# Recognizing a HigA antidote protein with a minibinder

A glutamate projects from a helix of the target, beside a nonpolar patch of proline, isoleucine and methionine. The target is a HigA family addiction module antidote protein from Sutterellaceae, and its designed partner is a 94-residue minibinder. All structures and binding outcomes here are computational predictions, and none has been measured.

Target sequence: MAKIFNPPHPGSILSEELECLGVSAREFARNLGVSASSITRILNESSPITPEMAVRIAAAISGPEPETWVSMQSDYDTWQAEQRIDVSHIRRYTLTETPETLPTR

Starting binder: QLKYRIEIPKEPITPERVELAKKNLEEASRRFGKSPVMEKAKELFDEFLKENPPPFTPKEQINFIERKLLEEFGPGRLATIQETLKGIADALEQ

Computed backbone of the complex, before any changes:
């Protein structure tokens, strides 16, 4: 799987789509049944696209499926976390030939 | 101007892998729906193949597609182009 460095927040993709459609954030929010501030926070990249919002967006926008919106958000969030979390003190566990314990997911 | 970077697969695309890459690209295309950027990217994918028979590197094909997409859709579609190119890189990896 290819890795993106500094992936875009999916709000930027939504912003591009709304611009092309000529749809305002207020009109879009009304259509989705959410507050205008919920939409503007996503477009300003200050709030994530949640799974519930992804379903609403995908119903209104002919394009990415809900899972695609969530995946793009996950890529952004993970890369952001990697930039701010210091892992230099975390020891990597290794799998042995005869495992004595199995890590729980 | 794109402010991202995609880790591009290094393994050359052999003649045997071209059909798998095409199938993977169709799956990626469905994830994006009726995106004009993805539709153009699919055309450019095939255009590259006509002039550059396998084997070729994914980097060569992705660079070709990126340049043409930026020419046609930038600057208003930069984020969409970024996600589209990731989909193409994924298709070429498998």
């Amino acid at each position: 799987m290819a890795k993106i460095f500094n992936p875009p927040h999916p709000g930027s993709i939504l912003s591009e789509e709304l611009e092309c459609l000529g749809v305002s954030a207020r009109e879009f929010a009304r259509n989705l049944g959410v507050s205008a501030s919920s939409i503007t926070r996503i477009l300003n990249e200050s709030s994530p696209i949640t799974p519930e919002m992804a379903v609403r967006i995908a119903a209104a926008i002919s394009g990415p499926e809900p899972e695609t919106w969530v995946s793009m958000q996950s890529d952004y969030d993970t890369w952001q976390a990697e930039q701010r979390i210091d892992v230099s003190h975390i020891r990597r566990y290794t799998l042995t030939e005869t495992p004595e314990t199995l890590p729980t997911r | 101007q794109l402010k991202y970077r995609i880790e591009i697969p290094k393994e050359p695309i052999t003649p045997e892998r071209v059909e798998l890459a095409k199938k993977n690209l169709e799956e990626a295309s469905r994830r994006f729906g009726k995106s004009p950027v993805m539709e153009k990217a699919k055309e450019l994918f095939d255009e590259f193949l006509k002039e550059n028979p396998p084997p070729f590197t994914p980097k060569e094909q992705i660079n070709f597609i990126e340049r043409k997409l930026l020419e046609e859709f930038g600057p208003g579609r930069l984020a969409t182009i970024q996600e589209t190119l990731k989909g193409i890189a994924d298709a070429l990896e498998q």

That glutamate, E16, accepts hydrogen bonds from the backbone of binder L78, A79 and T80, where helix 4 begins. This helix continues past target P8, I13 and M72 toward the target's N-terminus. Binder R5 and E7 pair backbones with target F5 and K3, while binder helix 1 meets the loop around target E65.

Each step is compared with the baseline, the best design so far. Its substitutions are carried forward only if it ranks higher.

## Helix 4 and the neighboring end of helix 1

The first step, F32→Q + A79→V, ranks lower than the starting design. Binder A79 originally rests against target P8, S12 and I13, while binder F32 grazes target G63 and P64. The variant cannot be placed reliably on the target, so its contacts are unknown. Branched valine may crowd the start of helix 4, but either substitution could be responsible.

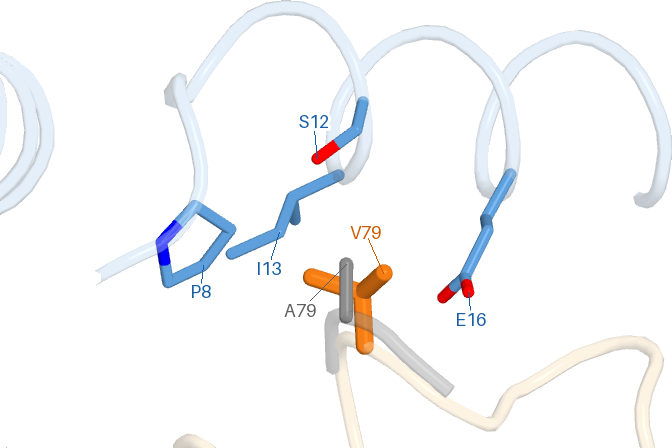
A79→V is shown with the old side chain in gray, the new one in orange, and target P8, S12, I13 and E16 in blue. Throughout, dashed lines are the polar contacts of just the one model drawn; the text goes by what most predictions agree on, which may be fewer bonds.

With F32→T + E93→M, predicted affinity is essentially unchanged. Threonine skims the target loop much as phenylalanine does. Near the binder's C-terminus, methionine lies against target M1 and A2 but gives up glutamate's hydrogen bonds to their backbone. Elsewhere, binder K86 gains a salt bridge to target D75 and binder E83 loses contact with target P8, so gains and losses may cancel.

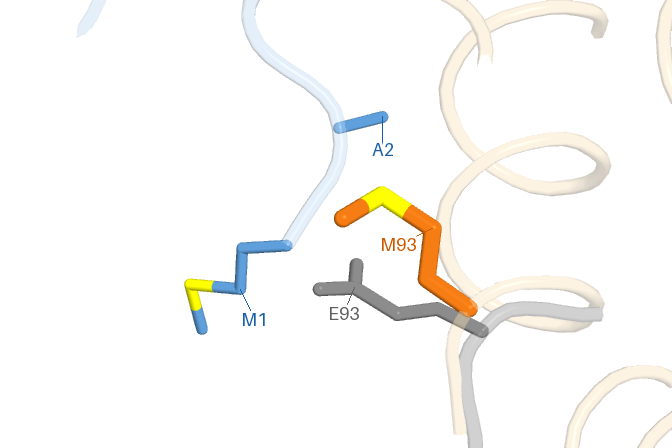
E93→M appears beside target M1 and A2.

E83→Y increases predicted affinity greatly and becomes the baseline. The original glutamate on helix 4 lies against nonpolar target P8, I13 and M72, close to the like charge of target D75. Tyrosine keeps that packing, extends it to target I4 and forms a hydrogen bond with D75. The likely benefit is twofold: an aromatic ring suits the nonpolar surface, and a neutral hydroxyl turns a repelling neighbor into a partner.

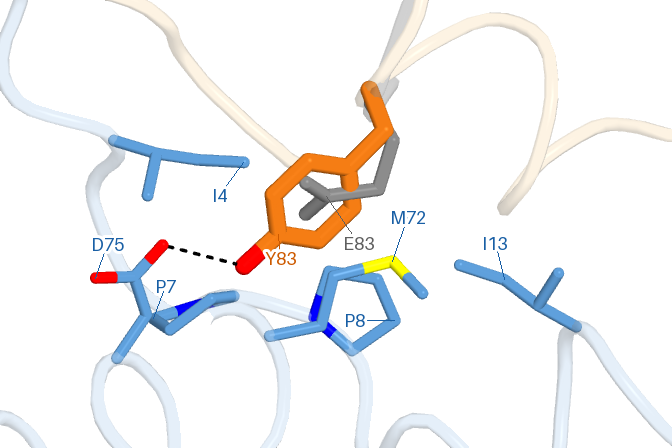
E83→Y is shown among target I4, P7, P8, I13, M72 and D75.

On helix 1, R31→W + F32→D is disfavored by the calculation. Binder R31 uses its backbone to hydrogen-bond with target E65 and T68, whereas tryptophan instead leans on target G63 and P64. The new aspartate gains a backbone bond to G63, but binder G33 loses its own. Disturbed backbone pairing plausibly contributes, though the two substitutions cannot be separated.

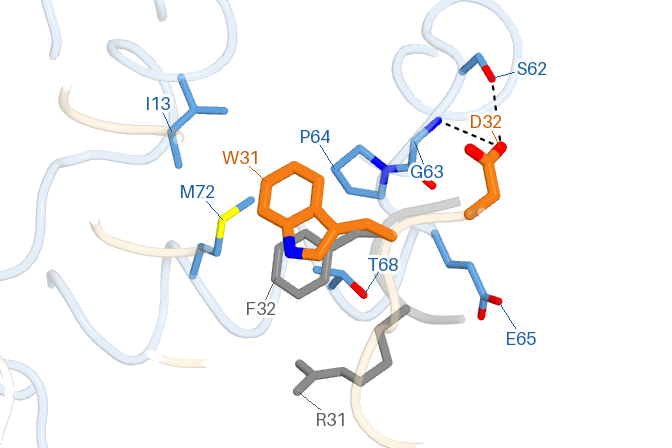
R31→W + F32→D faces target S62, G63, P64, E65 and T68.

With T80→Y + K86→V, both on helix 4, predicted affinity is much lower. Binder T80 bonds to target E16 through both its backbone and its hydroxyl. Tyrosine retains only the backbone bond, although it adds packing against target I13, E17 and P64. Valine, like the lysine it replaces, touches target I4. The missing hydroxyl bond is a reasonable suspect, but this pair alone cannot establish that.

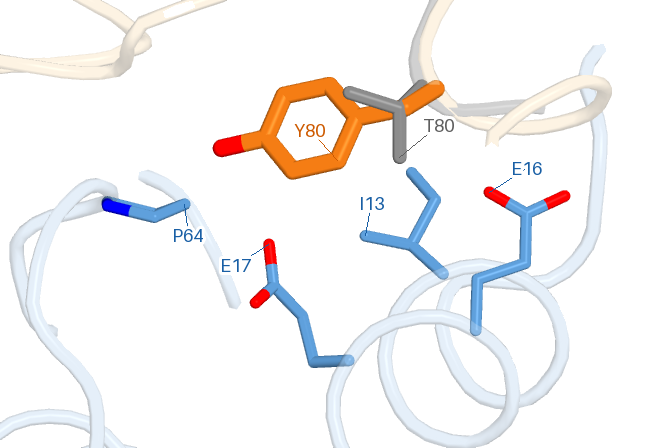
T80→Y is drawn with target I13, E16, E17 and P64.

E93→L ranks about level with the baseline. Like methionine earlier, leucine packs against target M1 and A2 without bonding to their backbone, while binder E7 gains a hydrogen bond to the backbone of target K3. This end of the binder appears to accept either polar or nonpolar contact.

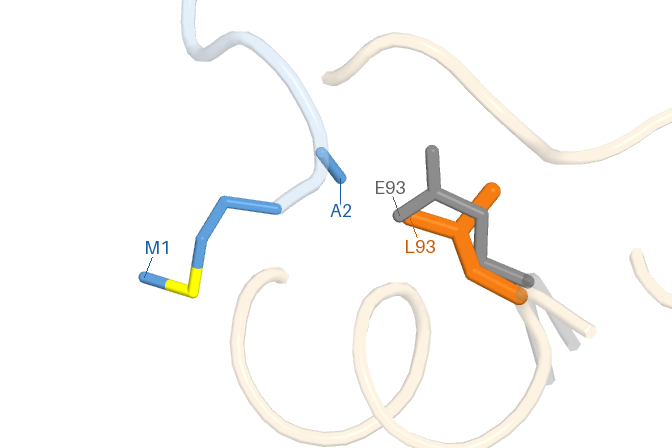
E93→L sits next to target M1 and A2.

For A79→F + D90→F, predicted affinity decreases. At binder position 79, the ring contacts target P8, S12 and E16 but loses alanine's contact with I13. Farther along helix 4, phenylalanine 90 still touches target M1 but lacks aspartate's hydrogen bond to the backbone of target A2. Bulk at the first site, the lost bond at the second, or both could explain the result.

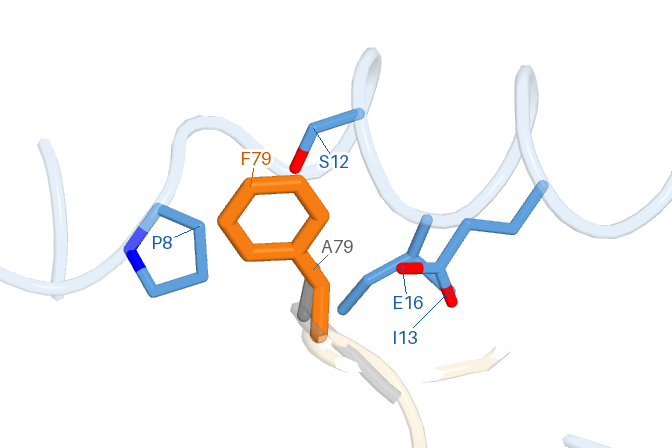
A79→F is shown against target P8, S12, I13 and E16.

A79→S makes no appreciable difference to the ranking. Serine preserves the backbone bond to target E16 and adds side-chain hydrogen bonds to target S12 and E16, while losing the packing against I13. Extra hydrogen bonds need not bring a net gain, because polar groups must give up water to form them.

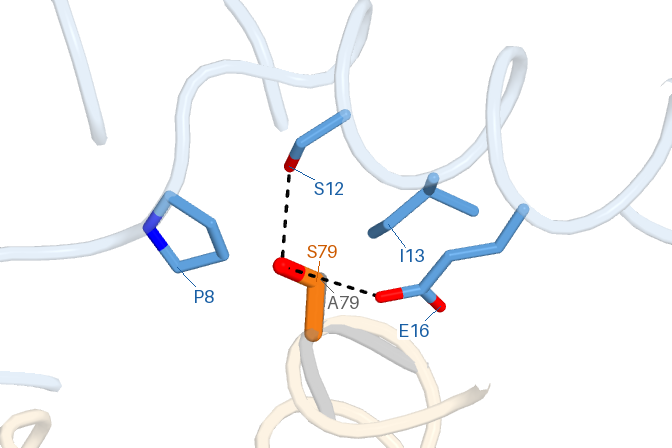
A79→S appears with target P8, S12, I13 and E16.

T80→A sharply decreases predicted affinity. The backbone bond to target E16 survives, and the only contact lost is the side-chain hydrogen bond to that same glutamate. Small alanine and large tyrosine both lack this bond, which suggests that the position depends on a hydroxyl held close to the backbone.

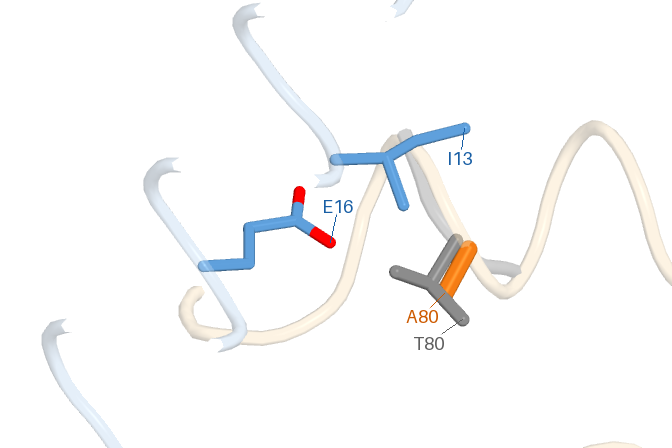
T80→A is drawn beside target I13 and E16.

Y83→R is strongly disfavored by the calculation. Arginine forms a salt bridge with target D75, bonds to the backbone of target M72 and still contacts I13 and M72. However, tyrosine's packing against target I4 and P8 disappears, as does the bond between binder G33 and target G63. Complementary charge apparently cannot replace an aromatic ring on this largely nonpolar patch.

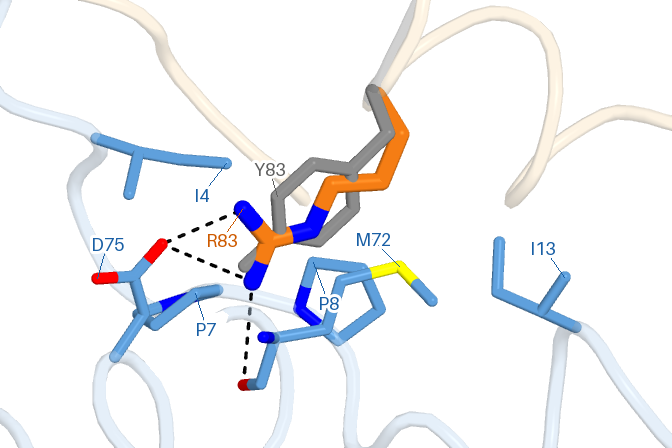
Y83→R lies among target I4, P7, P8, I13, M72 and D75.

On helix 1, F32→R ranks lower. Both side chains make only glancing contact with target G63, P64 and T68, so the contacts do not explain the difference.

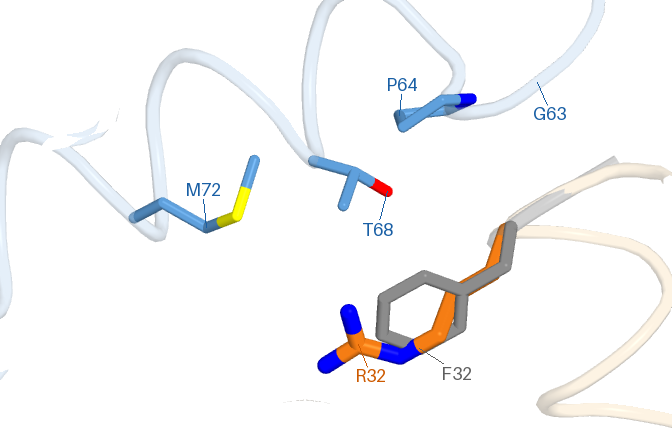
F32→R is shown near target G63, P64, T68 and M72.

## The paired N-terminal segments and their surroundings

With R5→F + Q82→M, predicted affinity is higher, and both substitutions enter the baseline. Binder position 5 keeps its backbone pairing and packing with target F5. On helix 4, methionine 82 has less contact with target I4 than glutamine does. Phenylalanine may be a better neighbor for the target's aromatic ring, but no new contact accounts for the gain, and neither substitution can be credited alone.

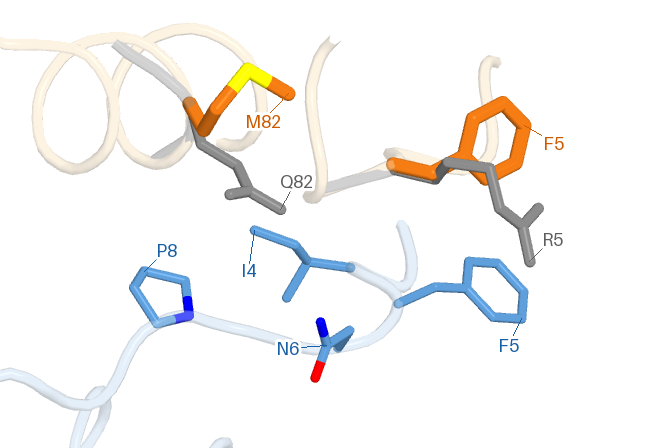
R5→F + Q82→M appears with target I4, F5, N6 and P8.

F5→I + Y83→W ranks lower than this new baseline. The binder's isoleucine maintains the same kinds of contact with target F5. Tryptophan spreads farther than tyrosine, adding packing against target I4, P7 and D75, but its hydrogen bond goes to the backbone of target P8 instead of to D75. The cost may lie in that exchange or in removing the ring at binder position 5.

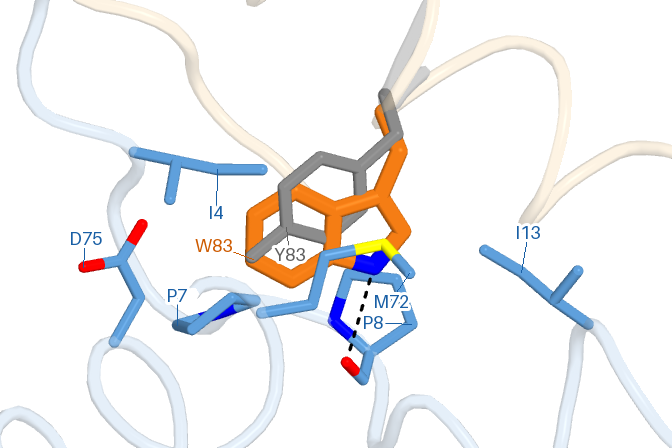
Y83→W is surrounded by target I4, P7, P8, I13, M72 and D75.

E7→R, in the binder's N-terminal loop, lowers predicted affinity. Backbone pairing with target K3 persists, and arginine adds contact with target F5. Placing a positive charge near that lysine may be unfavorable, although the contacts themselves show no clear cause.

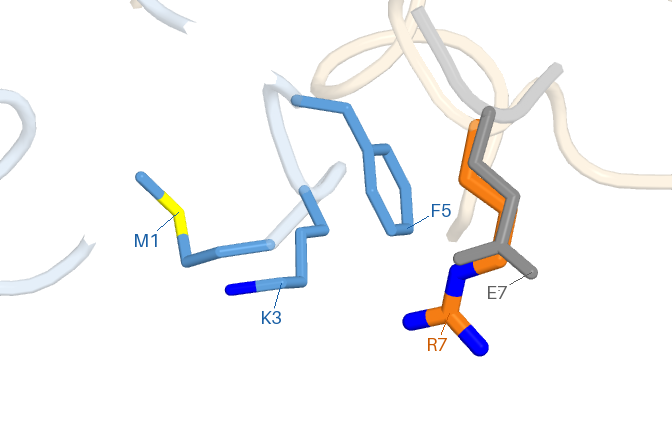
E7→R is drawn alongside target M1, K3 and F5.

## The edges of the interface

Y4→R is neither favored nor disfavored by the calculation. Binder Y4 rests on target P7 and P8, whereas arginine only brushes target F5. Other contacts shift in both directions: binder R31 gains a hydrogen bond to target S71, for example, while binder K86 loses one to target A2. These adjustments may offset the lost ring packing.

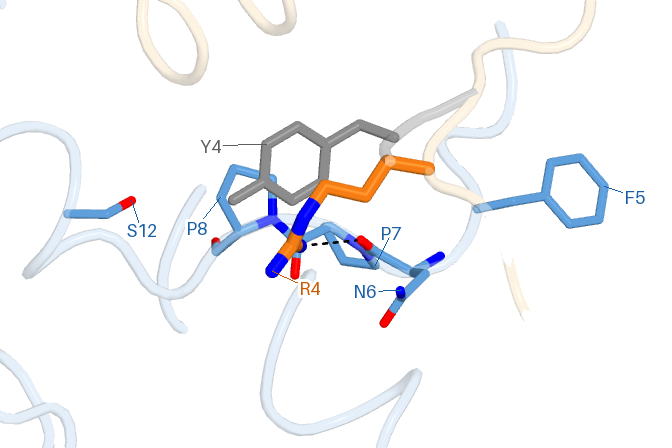
Y4→R is shown with target F5, N6, P7, P8 and S12.

R30→K leaves predicted affinity about where it is. On binder helix 1, either side chain carries a positive charge and scarcely reaches target E65, consistent with a conservative exchange at the periphery.

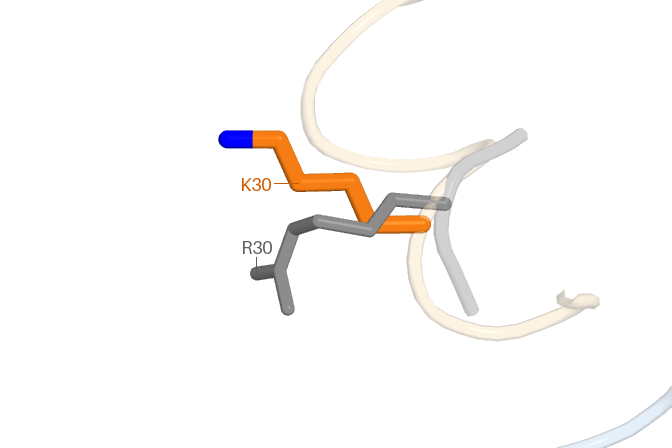
R30→K is shown with no target residue near enough to draw.

## The interface as a whole

The best design carries R5→F + Q82→M + E83→Y. It ranks far higher than the starting binder, and its interface is predicted with confidence.

Final binder: QLKYFIEIPKEPITPERVELAKKNLEEASRRFGKSPVMEKAKELFDEFLKENPPPFTPKEQINFIERKLLEEFGPGRLATIMYTLKGIADALEQ

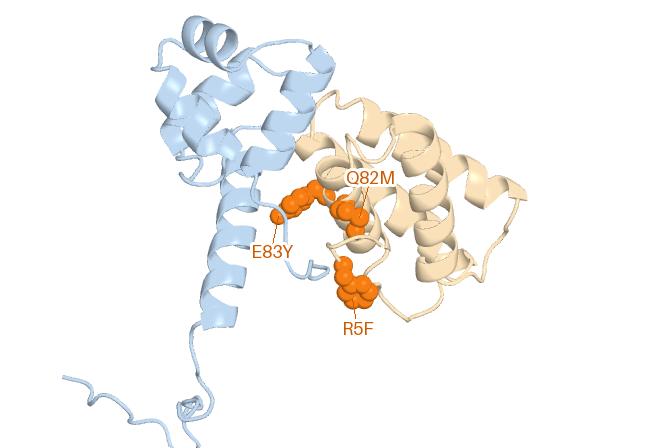
The final complex shows the target in pale blue, the binder in pale orange, and side chains that differ from the start as orange spheres.

The predictions favor two anchors on binder helix 4. Threonine 80 adds a short hydroxyl-bearing side chain to the backbone groups holding target E16. Tyrosine 83 covers target P8, I13 and M72 while hydrogen-bonding to D75. Nearby, binder position 79 accommodates small alanine or serine, while larger residues are disfavored, though only tested in pairs.

Around these anchors, the favored design pairs backbones with the target through binder positions 5, 7, 31 and 33, and keeps a salt bridge from binder R77 to target E17. Binder F5 and M82 are favored together, and positions 4, 30 and 93 tolerate the replacements tried. The calculations argue against removing the hydroxyl at binder position 80, putting either charge at 83, or introducing arginine at 7 or 32.